Interviewer: The target is an HPt domain-containing protein from Geoalkalibacter, with this sequence: MSSNTLPPPVDLTDLIEDLGSQKSVISSLIEQFNIDCPRYVRTLNEAICQKDGAKIEKTAHSMKSLLGIFQALQAYALAEEVEQRGRENKFEGIDALAVELNQEVERVQTYLARF

The starting antibody Fv, numbered sequentially along each chain, is: VH: QVQLVQSGAEVKKPGASVKVSCKASGYTFELLNIHWVRQAPGQGLEYMGWILNDNGETNYAQKFQGRVTMTRDTSISTVYMEVRRLRSDDTAVYYCATLGNRNSVWGQGTLVTVSS VL: DIVMTQSPSSLSASVGDRVTITCRASQNVYKNLHWYQHEPGKAPKLLIYAASNLGGGVTSRFSGSGSGTDFTLTISTLQPEDFATYYCLQRFGAITTFGGGTKVDIK

The predicted pose of the binder on its target:
């Protein structure tokens, strides 16, 4: 309770250190994230509805790759849990986990839109 | 390469305030999130809070709510951390940092001594 | 705030020993648990990020494991440069928190 503010959804330190201060490259990566991530969210939700563990695993894995670029640690952790459940065909509670992941992904998108 | 350079040591009396600066070198200041951490003599690391350089949004650890203010001046790529109503147990080395996964960048530290 | 309980608070070891340090979070932090090495007079150095990944330039003598609430840092073969204080740190909650630290001293 004394801390009601959510954590920063991303950390750009490693990206800046790896690519230098080239804003145009960072902007291109953000644009690609904005294109791909909503599609993966829709695909993941569909796969969960169908209880398609292999598709859940594959889609969550792709989301992790995108989230890792921006060190979106919260969203990455949730995507990794979803990936594991898909791999193991463990669907109990996966709807709630997916909602939490989608909320964190929206926080990432909103933050990155500021750039 | 990101570098963080802090202001020099300070000696203060109880009840005063201290404002420590942290200057980031580089054209990417607005992309950085700056964290503040302190270490009192003989104690462990204590997290104080963060500031988003883009819009100035802040969040402070519960212990520091109401006494700490973090601000930034984007025109000189500098973050400020102020502790008000200083007590002797605020004596510590104060660090600013960026906390990436593979890279963490830390300022050199600023000793603040609070003594009557 | 998420409380991090680190143990032991200190230990004595010889060069060549295997050292294990544990960290427990008061709530699920998934894999958002990081390990730092700290020597007096220097800035902390990142060792392990996201529970098990080596930081840049970190020797493979260091390893991390765990998820959820229970985490372990292991130094496989202690070297003279490894005598330092080690901190776990969670970055999942709104506010980052450190464990109390583990000081590793020469025996």

Designer: Every structure and effect here comes from comparing computed predictions, and none is measured.

Interviewer: What does light p.Arg91Lys do in CDR-L3?

Designer: The modelled interaction gets stronger, and this becomes the working design. The arginine's backbone hydrogen-bonds to target Gln74, whereas the lysine only grazes target Gln71 and Leu73. Heavy Gln1 and Val105 gain contacts with target Glu17, but nothing at the changed position explains the gain.

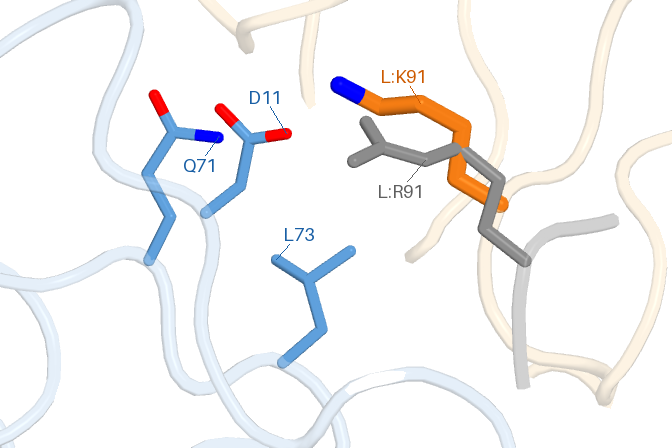
Light p.Arg91Lys is shown near target Gln71 and Leu73, with the old side chain gray, the new one orange and target residues blue. These views use one predicted model apiece and draw its polar contacts as dashes; a bond that most other predictions lack is treated as absent in the text.

Interviewer: And next door, light p.Phe92Trp?

Designer: Predicted binding is essentially unchanged, so phenylalanine stays. Both rings lie against target Gln74 and Ala77, and the backbone bond to Gln74 persists. The larger indole reaches target Leu78 but leaves Leu73, plausibly an even trade of hydrophobic surface.

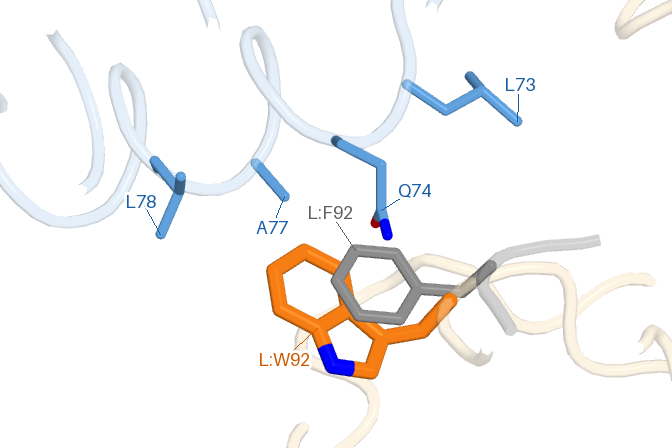
Light p.Phe92Trp is shown with target Leu73, Gln74, Ala77 and Leu78.

Interviewer: What about heavy p.Gly100Glu with heavy p.Asn101Ser, in CDR-H3?

Designer: The pair is a large predicted loss. In the working design, heavy Gly100 lies near target Asp11 and Asp14, and the heavy Asn101 backbone bonds to target Asp14 and Gln71. Neither replacement can be placed reliably. Glutamate may crowd and repel the aspartates, though the serine could also contribute.

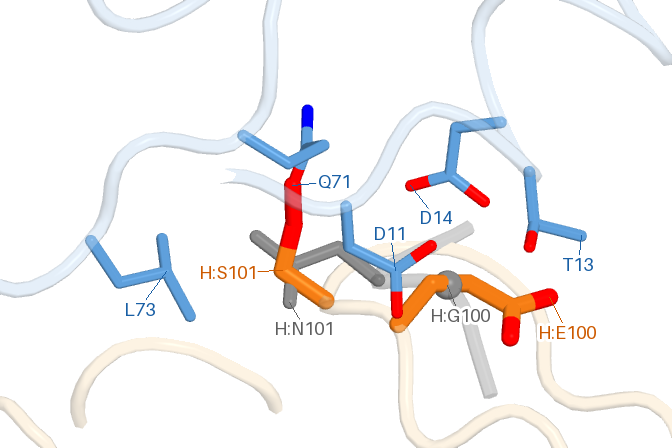
Heavy p.Gly100Glu and p.Asn101Ser appear with target Asp11, Asp14 and Gln71.

Interviewer: How do heavy p.Thr98Asn in CDR-H3 and light p.Tyr30Phe in CDR-L1 fare?

Designer: Together they are expected to hurt. The asparagine adds a hydrogen bond to target Thr13, and the phenylalanine still rests on target Ala77. However, heavy Gln1, Val2 and Val105 each lose a contact with target Glu17, which may outweigh the new bond.

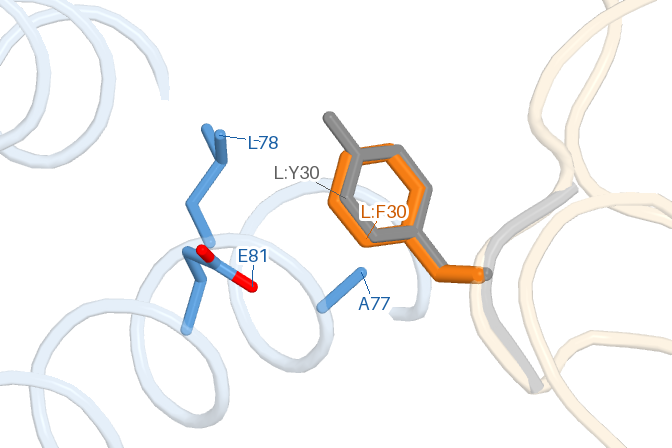
Light p.Tyr30Phe is drawn beside target Ala77, Leu78 and Glu81.

Interviewer: What happens with heavy p.Leu31Asp in CDR-H1?

Designer: The modelled interaction gets much weaker. Leucine nestles against target Leu12, Ile16 and Phe115, a hydrophobic patch. Aspartate loses Ile16, while heavy Tyr27 and Asp54 lose their packing against target Ser21 and Phe115, respectively. A carboxylate probably pays heavily for shedding water on such a greasy surface.

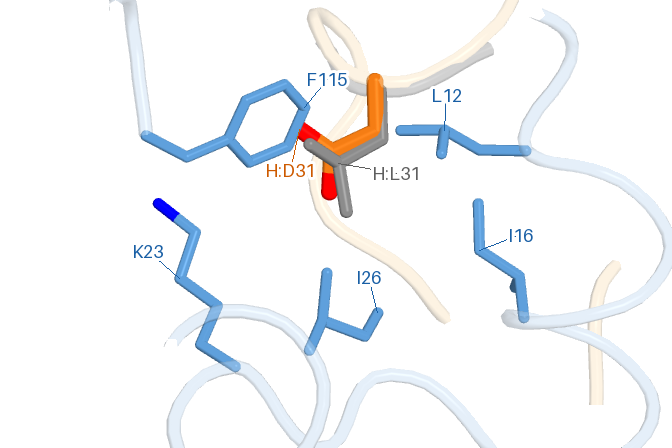
Heavy p.Leu31Asp is shown among target Leu12, Ile16 and Phe115.

Interviewer: And heavy p.Glu30Tyr in CDR-H1 with heavy p.Trp50Phe in CDR-H2?

Designer: The calculation finds little difference, and neither is kept. Either residue at heavy position 30 merely brushes target Phe115. The smaller ring at heavy position 50 holds target Pro8 but lets go of Pro7. Other contacts come and go, including a new hydrogen bond from heavy Asn55 to target Arg114, and may balance out.

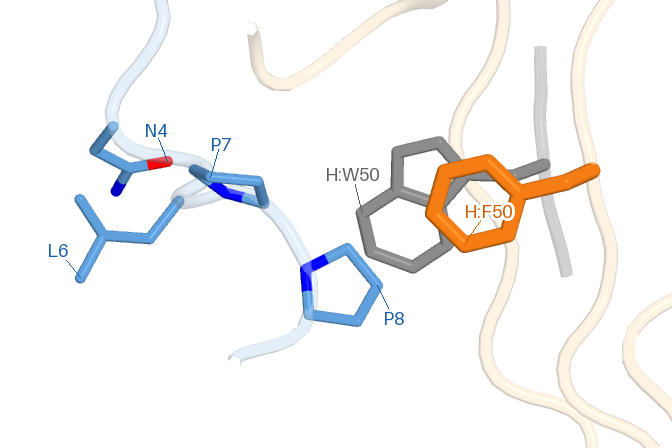
Heavy p.Trp50Phe appears beside target Pro7 and Pro8.

Interviewer: What comes of heavy p.Asn103Gly in CDR-H3 with light p.Gly93Gln in CDR-L3?

Designer: Predicted binding is reduced. Heavy Asn103 bonds to target Asp14 through both backbone and side chain, and leans on target Glu17. Glycine gives all that up and may loosen the loop. Light position 93 stays at the fringe of target Pro7, so the heavy change is the likelier cause, though it is not isolated.

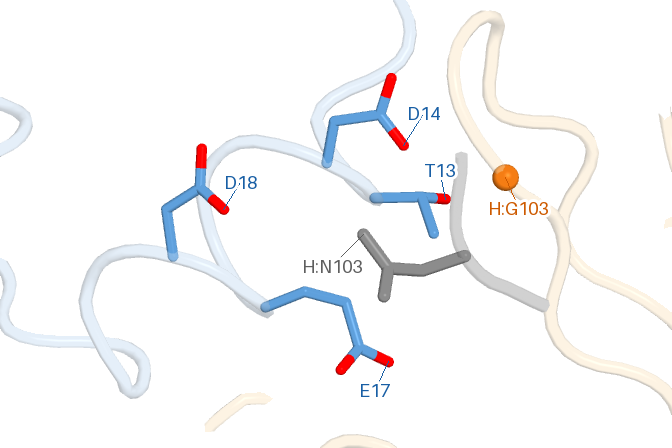
Heavy p.Asn103Gly is drawn with target Asp14 and Glu17.

Interviewer: How about heavy p.Asn33Val in CDR-H1?

Designer: It is predicted to be about neutral, and asparagine stays. Hydrogen bonds to the target's Val10 backbone and Tyr111 give way to nonpolar contact with its Pro8, while heavy Glu30 gains a salt bridge to target Lys23. Those hydrogen bonds appear replaceable.

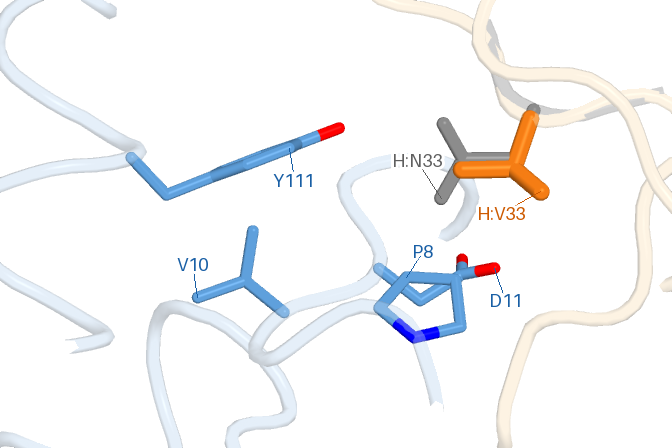
Heavy p.Asn33Val is shown with target Pro8, Val10 and Tyr111.

Interviewer: What about heavy p.Glu30Ser with heavy p.Asn59His, the latter in CDR-H2?

Designer: This design is disfavored by the calculation. Serine, like glutamate, hardly reaches target Phe115. Histidine settles against target Thr5, where asparagine only skims target Asn4, and heavy Gln1 loses its bond to the target's Glu17 backbone. These small shifts offer no clear explanation.

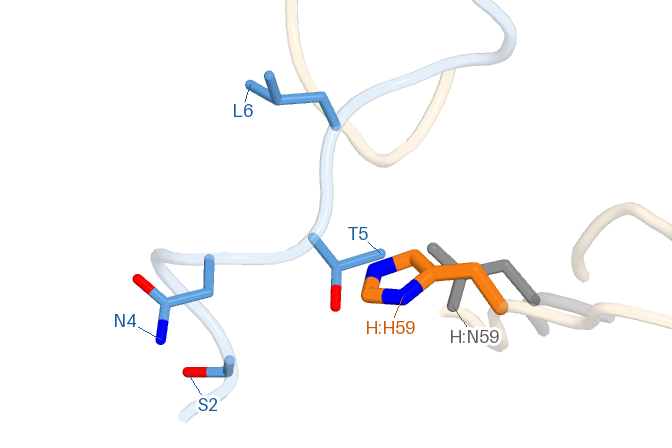
Heavy p.Asn59His appears near target Asn4 and Thr5.

Interviewer: Suppose light p.Phe92Trp returns, alongside heavy p.Asn55Arg in CDR-H2?

Designer: That is a predicted gain, and both enter the working design. Tryptophan again trades target Leu73 for Leu78. Arginine lies against target Arg114, which asparagine scarcely reaches. Their charges match, but arginines can stack, and nearby heavy Asp54 may offset the repulsion. Since tryptophan alone is neutral, the gain seems to need the arginine, by itself or in combination.

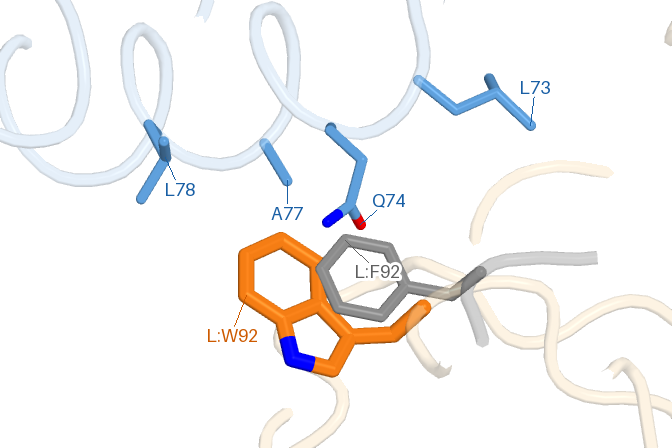
Light p.Phe92Trp is drawn against target Gln74, Ala77 and Leu78.

Interviewer: What do heavy p.Thr28His in CDR-H1 and the reversal light p.Lys91Arg do?

Designer: Predicted binding is improved, and both are carried forward. Threonine contacts only target Lys23, whereas histidine also covers target Ile16 and Ser21 and hydrogen-bonds to the Gly20 backbone. Either residue at light position 91 meets target Leu73, now joined by light His34, and the heavy Leu99 backbone bonds to target Gln71. Histidine's wider reach is a plausible reason, but the changes are not separated.

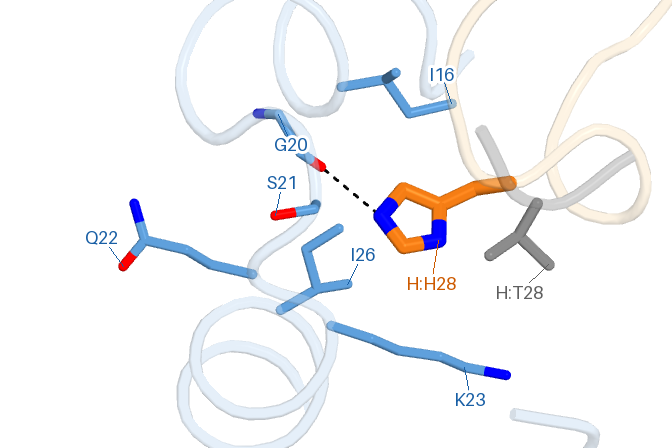
Heavy p.Thr28His is shown with target Ile16, Gly20, Ser21 and Lys23.

Interviewer: And heavy p.His28Ser with heavy p.Asn103Ala?

Designer: The modelled interaction holds about level, so the working design stands. Of histidine's partners, serine retains only target Ile16. Alanine loses the side-chain bond to target Asp14 but, unlike glycine, keeps the backbone bond and the contact with target Glu17. Heavy Asp54 also picks up target Tyr111. Neither replaced side chain looks indispensable.

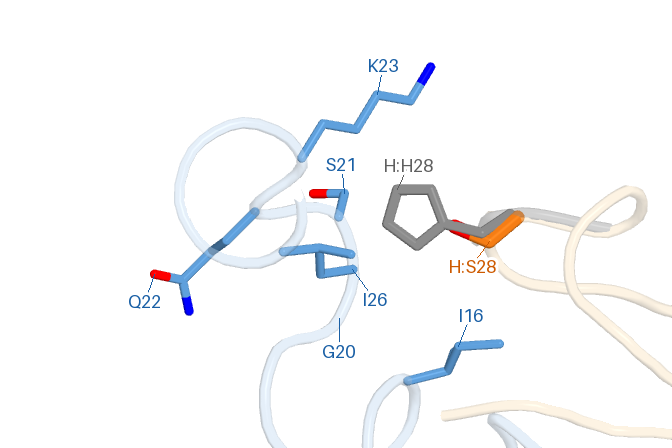
Heavy p.His28Ser appears with target Ile16, Ser21 and Lys23.

Interviewer: How does heavy p.Gly100Asp with light p.Tyr30Ile turn out?

Designer: The modelled interaction gets weaker. The aspartate presses against target Asp11 and Asp14, suggesting the same repulsion suspected for glutamate, and neighboring heavy Thr98 and Leu99 lose hydrogen bonds. Isoleucine keeps tyrosine's contact with target Glu81 but misses Leu78, so either change could contribute.

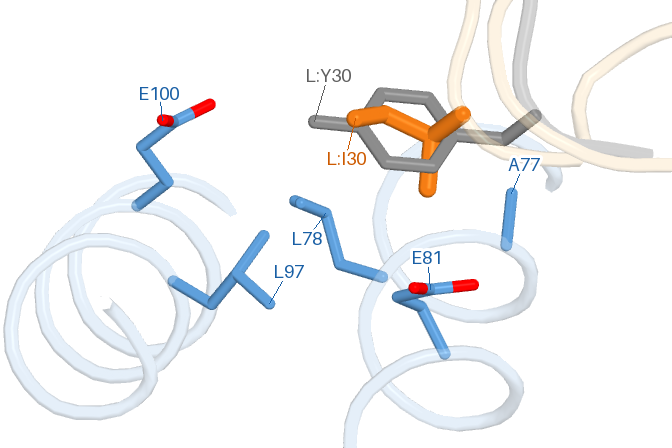
Light p.Tyr30Ile is drawn near target Leu78 and Glu81.

Interviewer: What about heavy p.Tyr27Phe in CDR-H1 with light p.Trp92Ile?

Designer: The calculation disfavors the pair. Phenylalanine preserves tyrosine's contacts with target Gly20 and Ser21. Isoleucine loses tryptophan's snug fit over target Gln74, Ala77 and Leu78, along with the backbone bond to Gln74. That suggests a broad ring suits this helix surface better than a branched chain, although the missing hydroxyl at heavy position 27 could matter too.

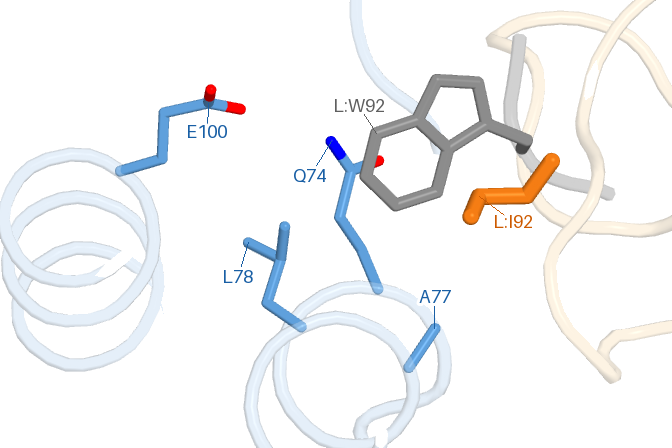
Light p.Trp92Ile is shown beside target Gln74, Ala77 and Leu78.

Interviewer: And heavy p.Asp54Ser in CDR-H2 with heavy p.Val105Pro in CDR-H3?

Designer: Predicted binding stays about the same, and neither is adopted. Serine replaces the salt bridge to target Arg114 with a hydrogen bond and still touches target Phe115. Proline sits more closely on target Thr13 than valine does, which may compensate for the lost charge pair.

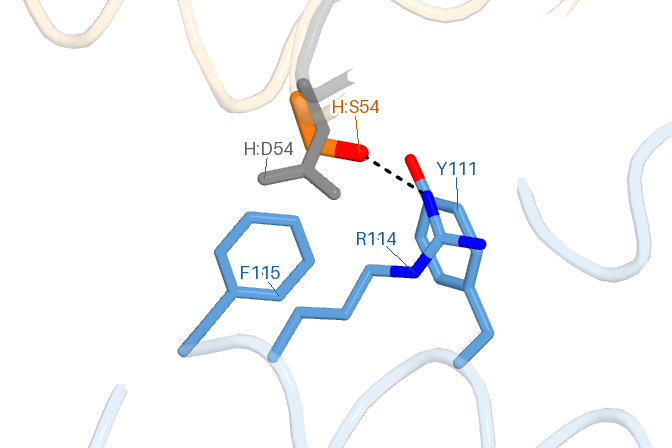
Heavy p.Asp54Ser appears with target Arg114 and Phe115.

Interviewer: What follows from heavy p.His28Ala with light p.Arg91His?

Designer: They bring a predicted loss. Alanine keeps target Ile16 and Ser21 but loses Lys23 and the Gly20 bond. Light His91 retains target Leu73 and adds a backbone bond to Gln74, yet light His34, light Trp92 and heavy Trp50 each shed a contact. Because serine is tolerated at heavy position 28 in another pairing, small size alone is a doubtful explanation.

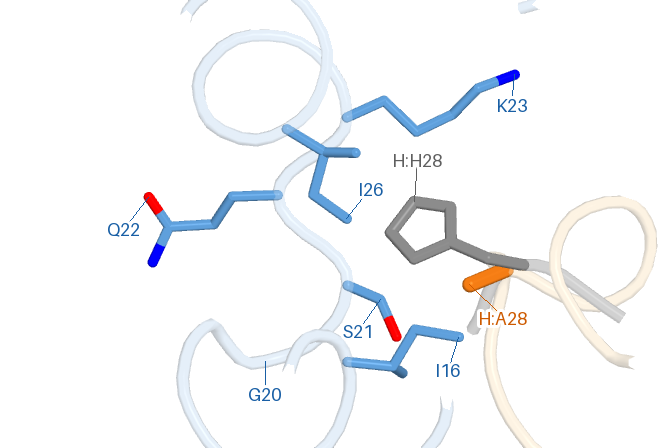
Heavy p.His28Ala is drawn with target Ile16, Gly20, Ser21 and Lys23.

Interviewer: How about heavy p.His28Tyr with light p.Ala94Phe in CDR-L3?

Designer: The combination is expected to hurt. Tyrosine keeps histidine's packing and bonds to the backbone of target Gly20, Ser21 and Lys23. Phenylalanine meets target Thr5 and Leu6, as alanine does, while heavy Asn59 loses its bond to target Asn4. The added bulk might disturb that loop, but the contacts do not settle the cause.

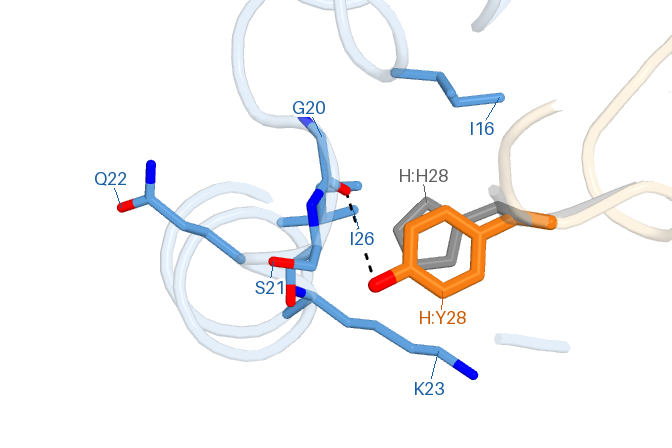
Heavy p.His28Tyr is shown near target Gly20, Ser21 and Lys23.

Interviewer: Which design comes out best overall?

Designer: It is the one carrying heavy p.Thr28His, heavy p.Asn55Arg and light p.Phe92Trp, with light Arg91 restored. Predicted binding is greatly improved over the start, and the interface is modelled with confidence. Its sequence is: VH: QVQLVQSGAEVKKPGASVKVSCKASGYHFELLNIHWVRQAPGQGLEYMGWILNDRGETNYAQKFQGRVTMTRDTSISTVYMEVRRLRSDDTAVYYCATLGNRNSVWGQGTLVTVSS VL: DIVMTQSPSSLSASVGDRVTITCRASQNVYKNLHWYQHEPGKAPKLLIYAASNLGGGVTSRFSGSGSGTDFTLTISTLQPEDFATYYCLQRWGAITTFGGGTKVDIK

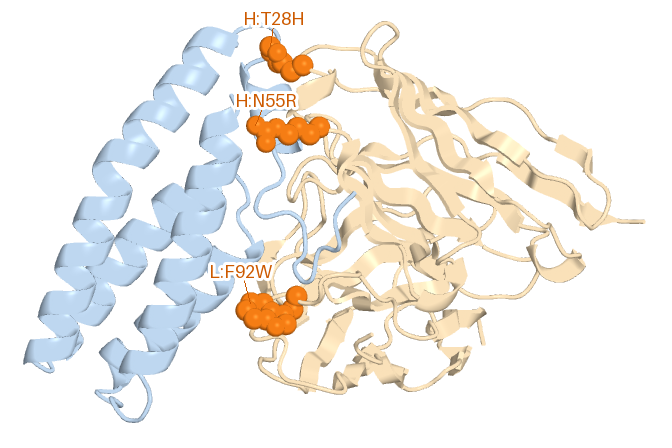
The whole final complex shows the target in pale blue and the binder in pale orange, with side chains that differ from the start as orange spheres.

Interviewer: What does this target want from a binder?

Designer: The predictions favor a hydrophobic side chain at heavy position 31 against target Leu12, Ile16 and Phe115, and an aromatic ring at light position 92 over target Gln74 and Ala77. They also favor a CDR-H3 whose backbone at heavy positions 101 to 103 bonds to target Asp14, with heavy Arg102 pairing with target Asp14 and Asp18. Around these, the favored design has heavy His28 by target Gly20, heavy Arg55 beside target Arg114 with acidic neighbors, heavy Trp50 on target Pro7 and Pro8, and light Tyr30 on target Leu78 and Glu81. Heavy positions 33, 50 and 54 appear to allow some latitude.

The clearest thing the predictions warn against is aspartate at heavy position 31. With less certainty, since the evidence comes from paired changes, they also disfavor an acid at heavy position 100, glycine at heavy position 103, replacing light Tyr30, and losing the ring at light position 92.